# Side-chain replacements in a minibinder against a CheW-like domain

The binder covers a largely nonpolar surface of its target, a CheW-like domain-containing protein from Pseudomonadota. Strands bearing leucine and valine form the centre of the site, beside a loop rich in proline, alanine and glycine. An arginine, several polar side chains and the target's C-terminus line the rim.

Target sequence: MSEPALHLIGSLGDRGVLFDAAQVKAVIDVGEIVPAPGAAPAVRGLTALRSRVVTVIDSWQVLGLPAPDGERRRAVITSVEGQLYAVLVDGMEDVAPVEVAPLAPGVAVGDRWSAVAAGSAVRDGQPMLVIDLPRLVSRVA

Starting binder, a helical design of 64 residues: QMLLYSEVVKELLKNKDEEKLRILFKKFLEKQGGKIDDPEEYEEMFKDFVDILKNIVEKHEKSQ

Predicted complex (target, then binder):
């Protein structure tokens, strides 16, 4: 009997989101961000994490969401092609095994969300979207 | 707060001006409040810094 894969459980905008733990290197509160003017709009800038340089991603820009009212520092760290990215989130609440279903054809989540969603789940009666972190990173441009 | 100016950074990368890129990297590290005493780690992080800047500039230009 196989167990469902571990997922990090959080939020982006008004939506519950899941990240496959296999795609996550860490969850941190990002420190000082050095801006990179002229970079893609979704690039907030660069920060250091230990001895690595990490690109900080404005997830709201990628998803076409309004910027949050307050400062957001919580981020999920992922590695894509050997480079680290800090994907900012509204919140991260829990880690748990979650059974995930494919995102059904015709499910209306919007073009931006559907470009990065790998699947869906229901947790405690709440619909959740599984975000594919490499896909989200690929949409930064 | 214009430490990573797109146009200045593009010229530094294009000309492979390592001296100025190292000055930029040092300022980046100072803003982070961090310190790397191991020369091998310092050089690896500098390489990360330059590679990331190249990718940022290249991706932005292709999306235009």
């Amino acid at each position: 009997m196989s167990e469902p894969a571990l997922h990090l459980i959080g939020s982006l905008g008004d939506r519950g989101v899941l990240f496959d733990a296999a795609q996550v290197k860490a969850v941190i509160d990002v420190g000082e961000i050095v801006p990179a003017p002229g970079a893609a709009p979704a690039v907030r800038g660069l920060t250091a994490l230990r001895s690595r340089v990490v690109t900080v991603i404005d997830s709201w820009q990628v998803l076409g969401l309004p910027a949050p009212d307050g400062e957001r520092r919580r981020a999920v760290i992922t590695s894509v092609e050997g480079q680290l990215y800090a994907v900012l989130v509204d919140g991260m609440e829990d880690v748990a095994p979650v059974e995930v279903a494919p995102l059904a054809p015709g499910v209306a989540v919007g073009d931006r969300w559907s470009a990065v969603a790998a699947g869906s789940a229901v947790r405690d009666g709440q619909p959740m979207l599984v975000i594919d972190l490499p896909r989200l990173v690929s949409r930064v441009a | 707060q214009m430490l990573l100016y797109s146009e200045v950074v593009k010229e530094l990368l294009k000309n492979k001006d390592e001296e100025k890129l190292r000055i930029l990297f040092k300022k980046f590290l100072e803003k982070q409040g961090g310190k790397i005493d191991d020369p091998e780690e310092y050089e690896e992080m500098f390489k990360d810094f330059v590679d990331i800047l190249k990718n940022i500039v290249e991706k932005h230009e292709k999306s235009q």

All structures and binding effects described here come from computation, with no measurement behind them. Each candidate makes one or more replacements in the binder and is compared with its parent, the best design so far.

## The proline-rich loop and the neighbouring strand

The first candidate carries S6I. In helix 1 of the binder, Ser6 makes a backbone hydrogen bond with target Pro37 and rests against Gly38. After S6I, the binder is predicted to show a large gain in affinity, and the replacement is carried forward. Ile6 keeps the hydrogen bond and lies along target Ala36, Pro37, Gly38 and Ala39. This stretch offers no polar side chains, so isoleucine probably covers it better than a small, polar serine can.

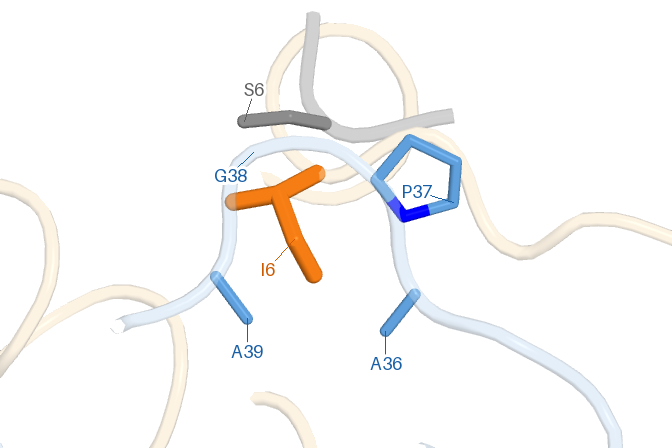
S6I beside target Ala36 to Ala39, with the old side chain in gray, the new one in orange and target residues in blue. Dashes in these pictures mark polar contacts in a single prediction; a bond that most other predictions lack is treated as absent in the text.

Q32L and E41S come together. Binder Gln32 hydrogen-bonds to target Thr47 and the backbones of Glu32 and Ala48, while binder Glu41 bonds to target Ser51. The prediction is parity in affinity, and neither is kept. Leu32 makes nonpolar contact with Gln32's former partners and target Val34, while Ser41 hardly reaches Ser51. The added packing may offset the lost hydrogen bonds.

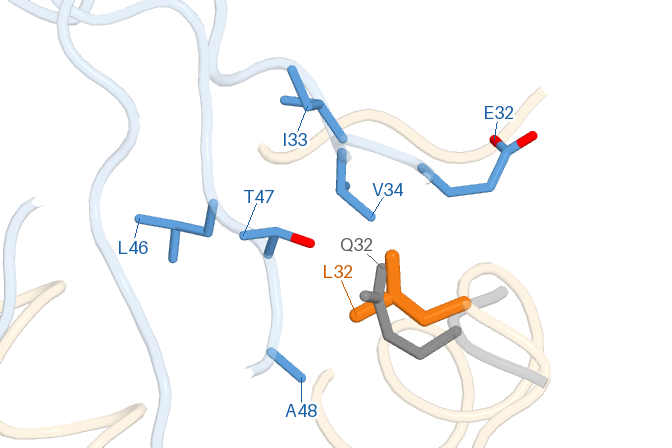
Q32L among target Glu32, Val34, Thr47 and Ala48.

The next candidate combines M2R, Y5W and K10Q. Binder Met2 touches target Val34, Tyr5 rests on target Pro37, and Lys10 has no lasting contact. The set is expected to weaken binding and is dropped. Trp5 reaches target Ala36 as well as Pro37, but Arg2 holds nothing, binder Leu3 leaves the loop's prolines, and binder Leu4 loses Val34. A loosened N-terminal segment is the likely cause, though no single replacement can be blamed.

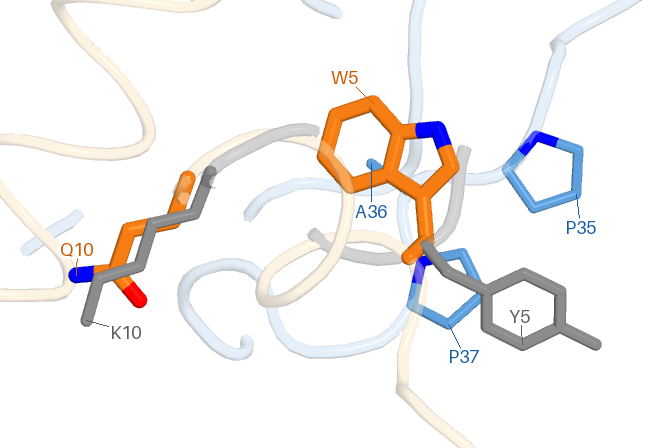
Y5W and K10Q, shown with target Pro35, Ala36 and Pro37.

## Helix 3, the central strands and the rim

I56L and K59I change helix 3, where binder Ile56 touches target Ala39 and Lys59 touches target Ala141. This variant is modelled as the stronger binder and becomes the best design so far. Leu56 meets target Val43 and Leu46, and Ile59 covers target Val140 and Ala141. Isoleucine plausibly suits those nonpolar side chains better than lysine does, but the effects of the two replacements are not separated.

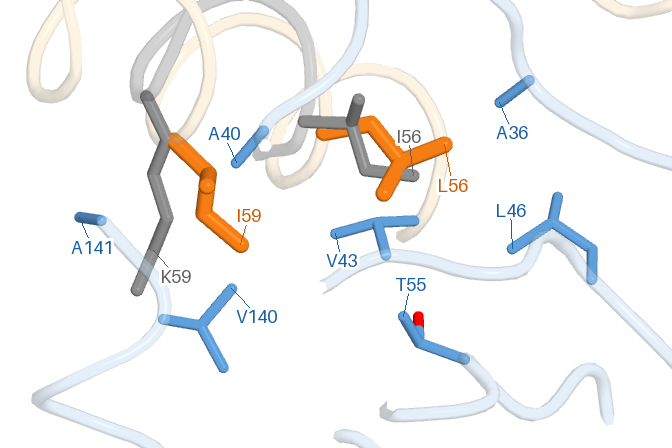
I56L and K59I near target Val43, Leu46, Val140 and Ala141.

E41Y replaces the binder glutamate that hydrogen-bonds to target Ser51. Predicted affinity stays level with the best design so far, so Glu41 remains. Tyr41 finds no stable partner on the target, which suggests that the bond to Ser51 contributes little.

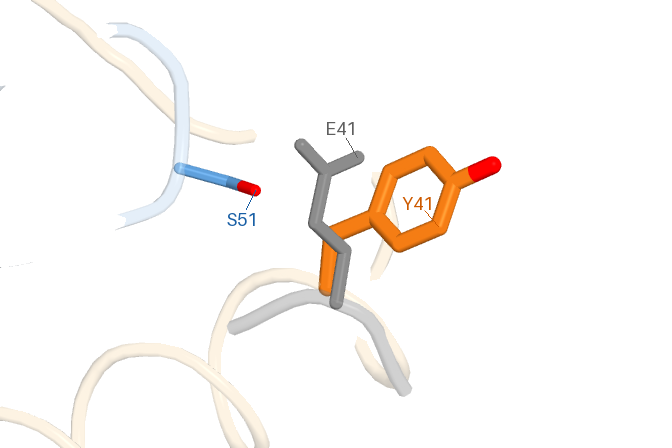
E41Y, shown with target Ser51.

Q32M, I52A and L56I are made together. Binder Gln32 has its hydrogen bonds to target Glu32, Thr47 and Ala48, Ile52 touches target Leu46, Val53 and Gln83, and Leu56 touches target Val43 and Leu46. The result is a predicted gain in affinity, and all three are carried forward.

Met32 lies against the residues that glutamine bonded to, Ala52 still reaches Leu46 and Val53, and the restored Ile56 only grazes the target. Binder Phe49 gains contact with target Leu46, and binder Asp48 with target Val53. A smaller residue at 52 may let helix 3 settle onto the strands, or flexible methionine may fit its patch well; this candidate cannot tell the two apart.

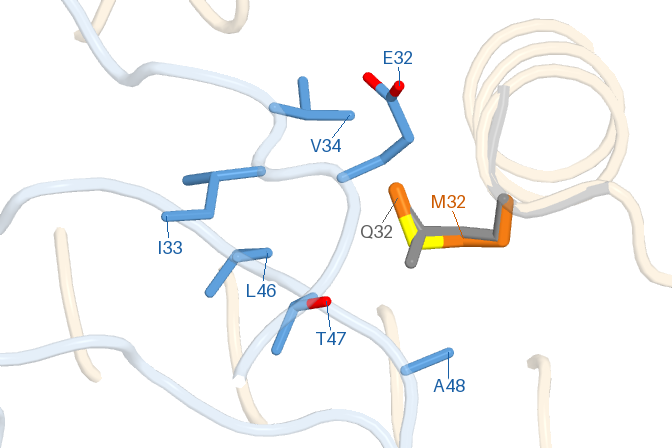
Q32M beside target Glu32, Thr47 and Ala48.

L3V, D51T and N55L alter the edges of the site. Binder Leu3 lies on target Pro35 and Pro37, Asp51 brushes target Gln83, and Asn55 touches Gln83 and hydrogen-bonds to target Tyr85. The set is expected to leave binding as is and is not adopted. Val3 retains only Pro37, Thr51 stays marginal, and Leu55 rests on Gln83 and Tyr85 without the hydrogen bond, which therefore looks dispensable.

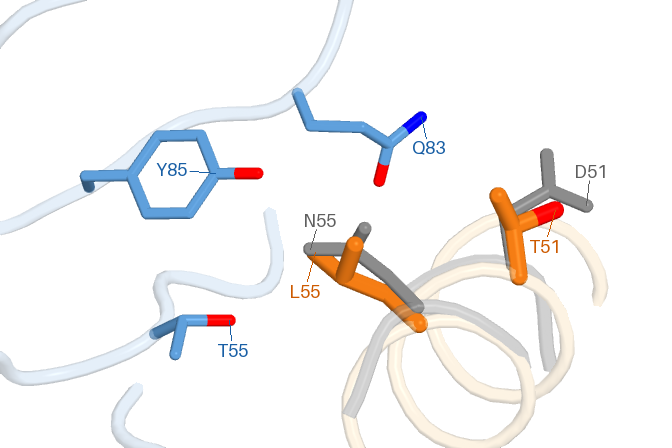
N55L and D51T near target Thr55, Gln83 and Tyr85.

S63L sits at the end of helix 3, where binder Ser63 touches target Ala141. The variant is computed to be neither stronger nor weaker, and serine stays. Leu63 also reaches target Ala40, but this position may be too exposed for the extra contact to matter.

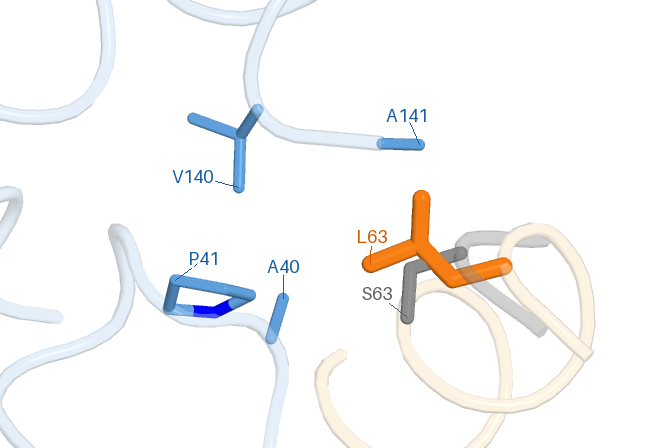
S63L near target Ala40, Pro41, Val140 and Ala141.

D48Y, A52N and N55T run along one face of helix 3. Binder Asp48 forms a salt bridge with target Arg52 and bonds to the backbone of Val53, Ala52 touches target Leu46 and Val53, and Asn55 meets target Gln83 and Tyr85. After these replacements, the binder shows predicted parity with the best design so far, and none is kept. Tyr48 lies on Arg52 and Val53, Asn52 bonds to target Thr55 and the Val53 backbone, and the binder's new Thr55 bonds to Gln83. These hydrogen bonds may compensate for the missing salt bridge.

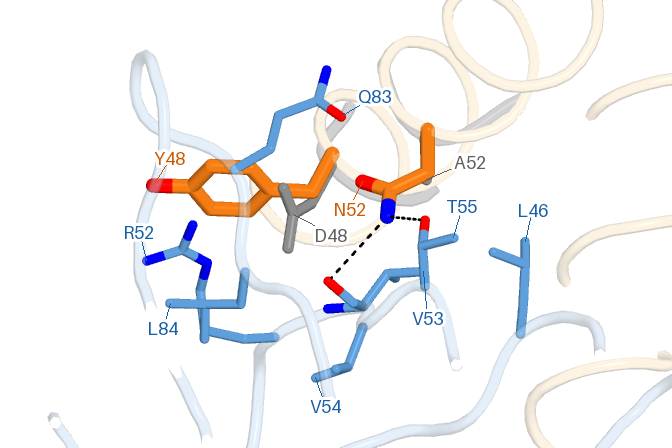
A52N and D48Y against target Leu46, Arg52, Val53 and Thr55.

## The nonpolar patch around target Val34 and Leu46

L4I, M32R and M45R replace three nonpolar residues. Binder Leu4 touches target Val34, Ala36 and Leu46 and makes a backbone hydrogen bond with Pro35. Met32 covers target Glu32, Thr47 and Ala48, and Met45 covers target Ser51, Arg52 and Val53. Predicted affinity falls, and the candidate is set aside.

Ile4 preserves leucine's contacts, but Arg32 keeps only Ala48, and Arg45 leaves Val53 while placing its positive charge near target Arg52. Lost packing and charge repulsion are plausible causes, although neither arginine is tested alone.

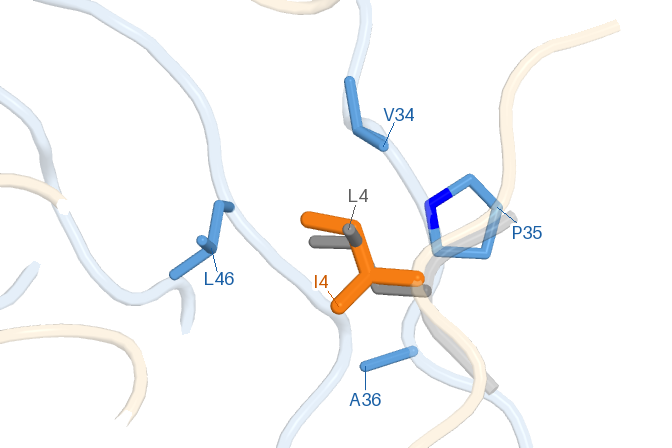
L4I among target Val34, Pro35, Ala36 and Leu46.

L3P, L4F and I56L involve binder Leu3 on the target's loop prolines, Leu4 on the nonpolar patch, and the lightly engaged Ile56. They are expected to leave binding unchanged and are not retained. Pro3 and Phe4 reproduce the earlier contacts, including the backbone bond, and Leu56 touches target Leu46 while binder Phe49 loses it. These positions seem to accept several nonpolar shapes.

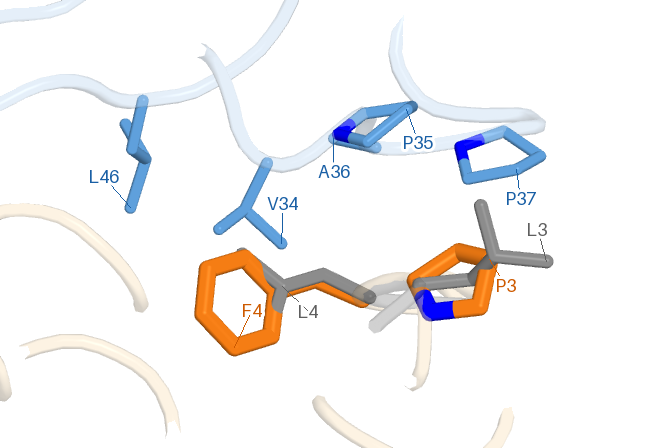
L4F and L3P beside target Val34 to Pro37 and Leu46.

In the M2V, L4G and L53N candidate, the outgoing residues are Met2 on target Val34, Leu4 on target Val34, Ala36 and Leu46, and Leu53, which skims Leu46. It is modelled as the weaker binder and is discarded. Val2 loses contact, Gly4 merely brushes target Pro37 and lacks the bond to Pro35, and Asn53 remains marginal. Binder Leu3 also leaves the prolines. Flexible and without a side chain, glycine probably fails to anchor this segment, though the other replacements may contribute.

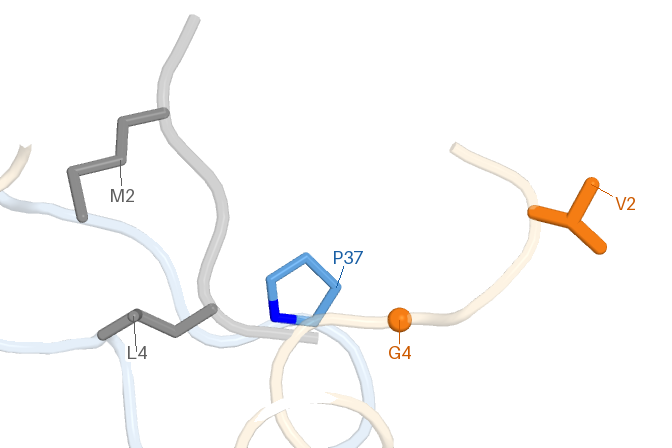
L4G and M2V near target Pro37, with the old binder laid onto the new pose.

I6V, F28R and M32H span helices 1 and 2. Binder Ile6 lies on the target loop, Phe28 reaches across target Val34, Leu46, Thr47, Ala48 and Val53, and Met32 covers target Glu32, Thr47 and Ala48. After these replacements, the binder is predicted to show a large loss in affinity, and none is kept.

Val6 retains isoleucine's contacts, but Arg28 holds only Val34, and His32 only Glu32, to whose backbone it bonds. The likely explanation is that helix 2 loses its hold on the strands, where burying a charge in place of an aromatic ring would be costly.

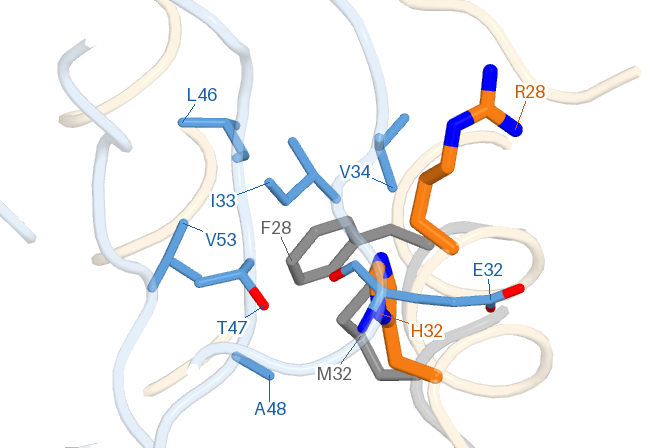
M32H and F28R, shown with target Glu32, Val34, Leu46, Thr47, Ala48 and Val53.

## The periphery and the strands it surrounds

E19A, N55G and K62R come next. Binder Glu19 has no regular target partner, Asn55 meets target Gln83 and Tyr85, and Lys62 touches target Ala141. The computed result is parity in affinity, so the best design so far stands. Ala19 remains out of contact, while Gly55 and Arg62 scarcely reach the target. As with leucine and threonine at 55, the asparagine's contacts appear easy to spare.

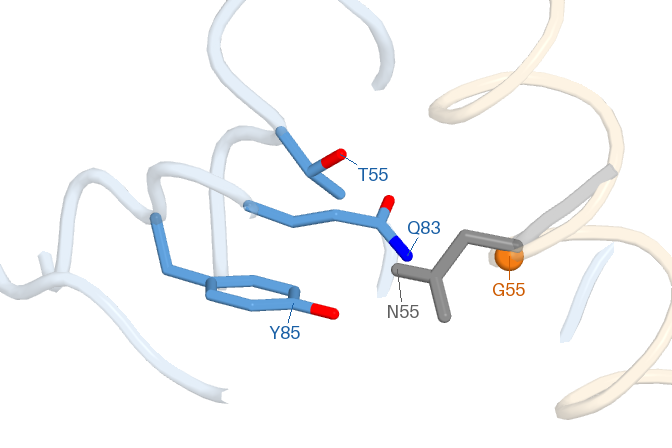
N55G near target Thr55, Gln83 and Tyr85.

M2N and G34I lie in binder loops, where Met2 touches target Val34 and Gly34 makes no persistent contact. The pair is expected to leave binding as is and is not taken forward. Asn2 grazes target Pro35 and Pro37, and Ile34 grazes target Ala48. Met2 thus seems to contribute little, which points to the accompanying replacements in the earlier M2R and M2V candidates.

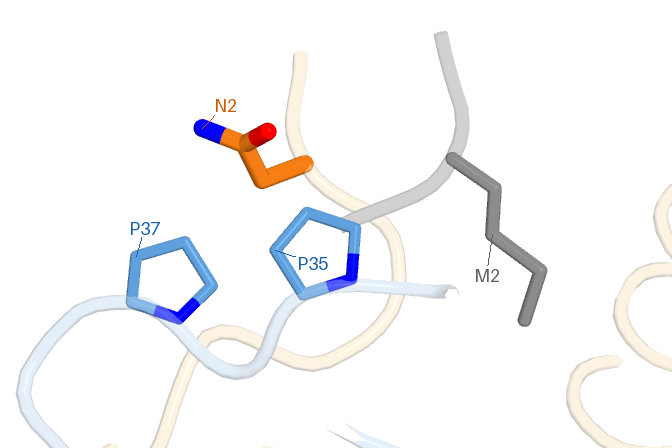
M2N near target Pro35 and Pro37, with the old binder laid onto the new pose.

L4K, F28V and L53M surround target Leu46, which binder Leu4 and Phe28 both cover and Leu53 only skims. This variant is predicted to be by far the weaker binder and is dropped. Lys4 has no lasting contact, binder Met2 and Leu3 detach too, Val28 reaches only target Val34, and Met53 stays marginal. A charge at 4 and a short side chain at 28 probably undo much of the nonpolar core, in shares that cannot be assigned.

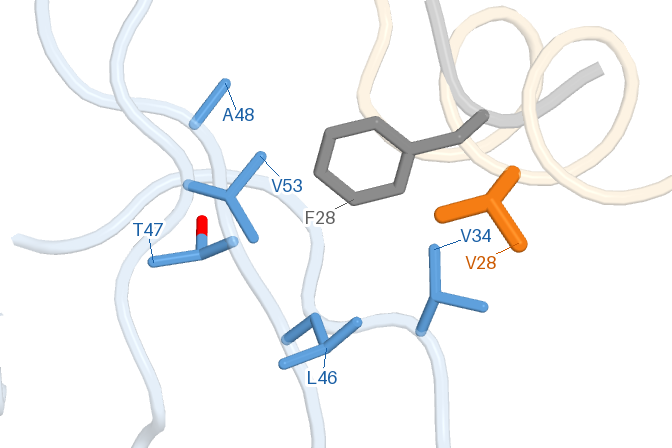
F28V, shown with target Val34, Leu46, Thr47, Ala48 and Val53.

K62I replaces a binder lysine that rests on target Ala141. Predicted affinity matches that of the best design so far, and lysine stays. Ile62 makes the same contact, so charge seems unimportant here.

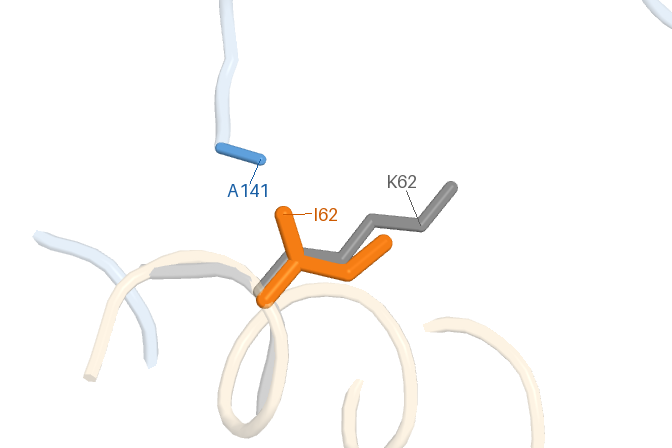
K62I beside target Ala141.

## The interface as a whole

The best design overall is the candidate made with Q32M, I52A and L56I. It differs from the start by S6I, Q32M, I52A and K59I, position 56 having returned to isoleucine. It is predicted to bind far more strongly than the start, with a confidently modelled interface.

Final sequence: QMLLYIEVVKELLKNKDEEKLRILFKKFLEKMGGKIDDPEEYEEMFKDFVDALKNIVEIHEKSQ

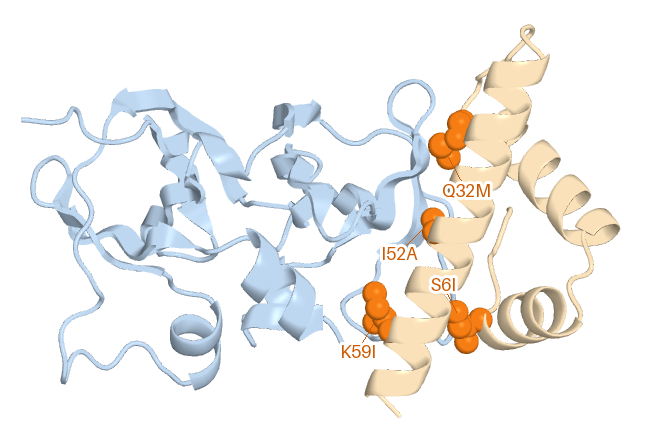
The final complex, with the target in pale blue, the binder in pale orange and side chains that differ from the start as orange spheres.

The predictions favor a binder that covers the target's loop and central strands with nonpolar side chains. On the loop, that means leucine, isoleucine or phenylalanine at binder position 4 and isoleucine at 6, with backbone hydrogen bonds to target Pro35 and Pro37. S6I is the only gain traced to a single replacement. Over the strands, they favor binder Phe28, supported by Met32, Met45 and Phe49. Ala52 and a nonpolar Ile59 by the target's C-terminus also belong to favored combinations.

Binder positions 41, 55, 62 and 63 tolerate varied chemistry, and the contacts added there bring no predicted benefit. The changes to avoid, all judged from combined replacements, are glycine or lysine at 4, a small or charged residue at 28, arginine or histidine at 32, a positive charge at 45 beside target Arg52, and anything that lifts the binder's N-terminal segment off the proline-rich loop.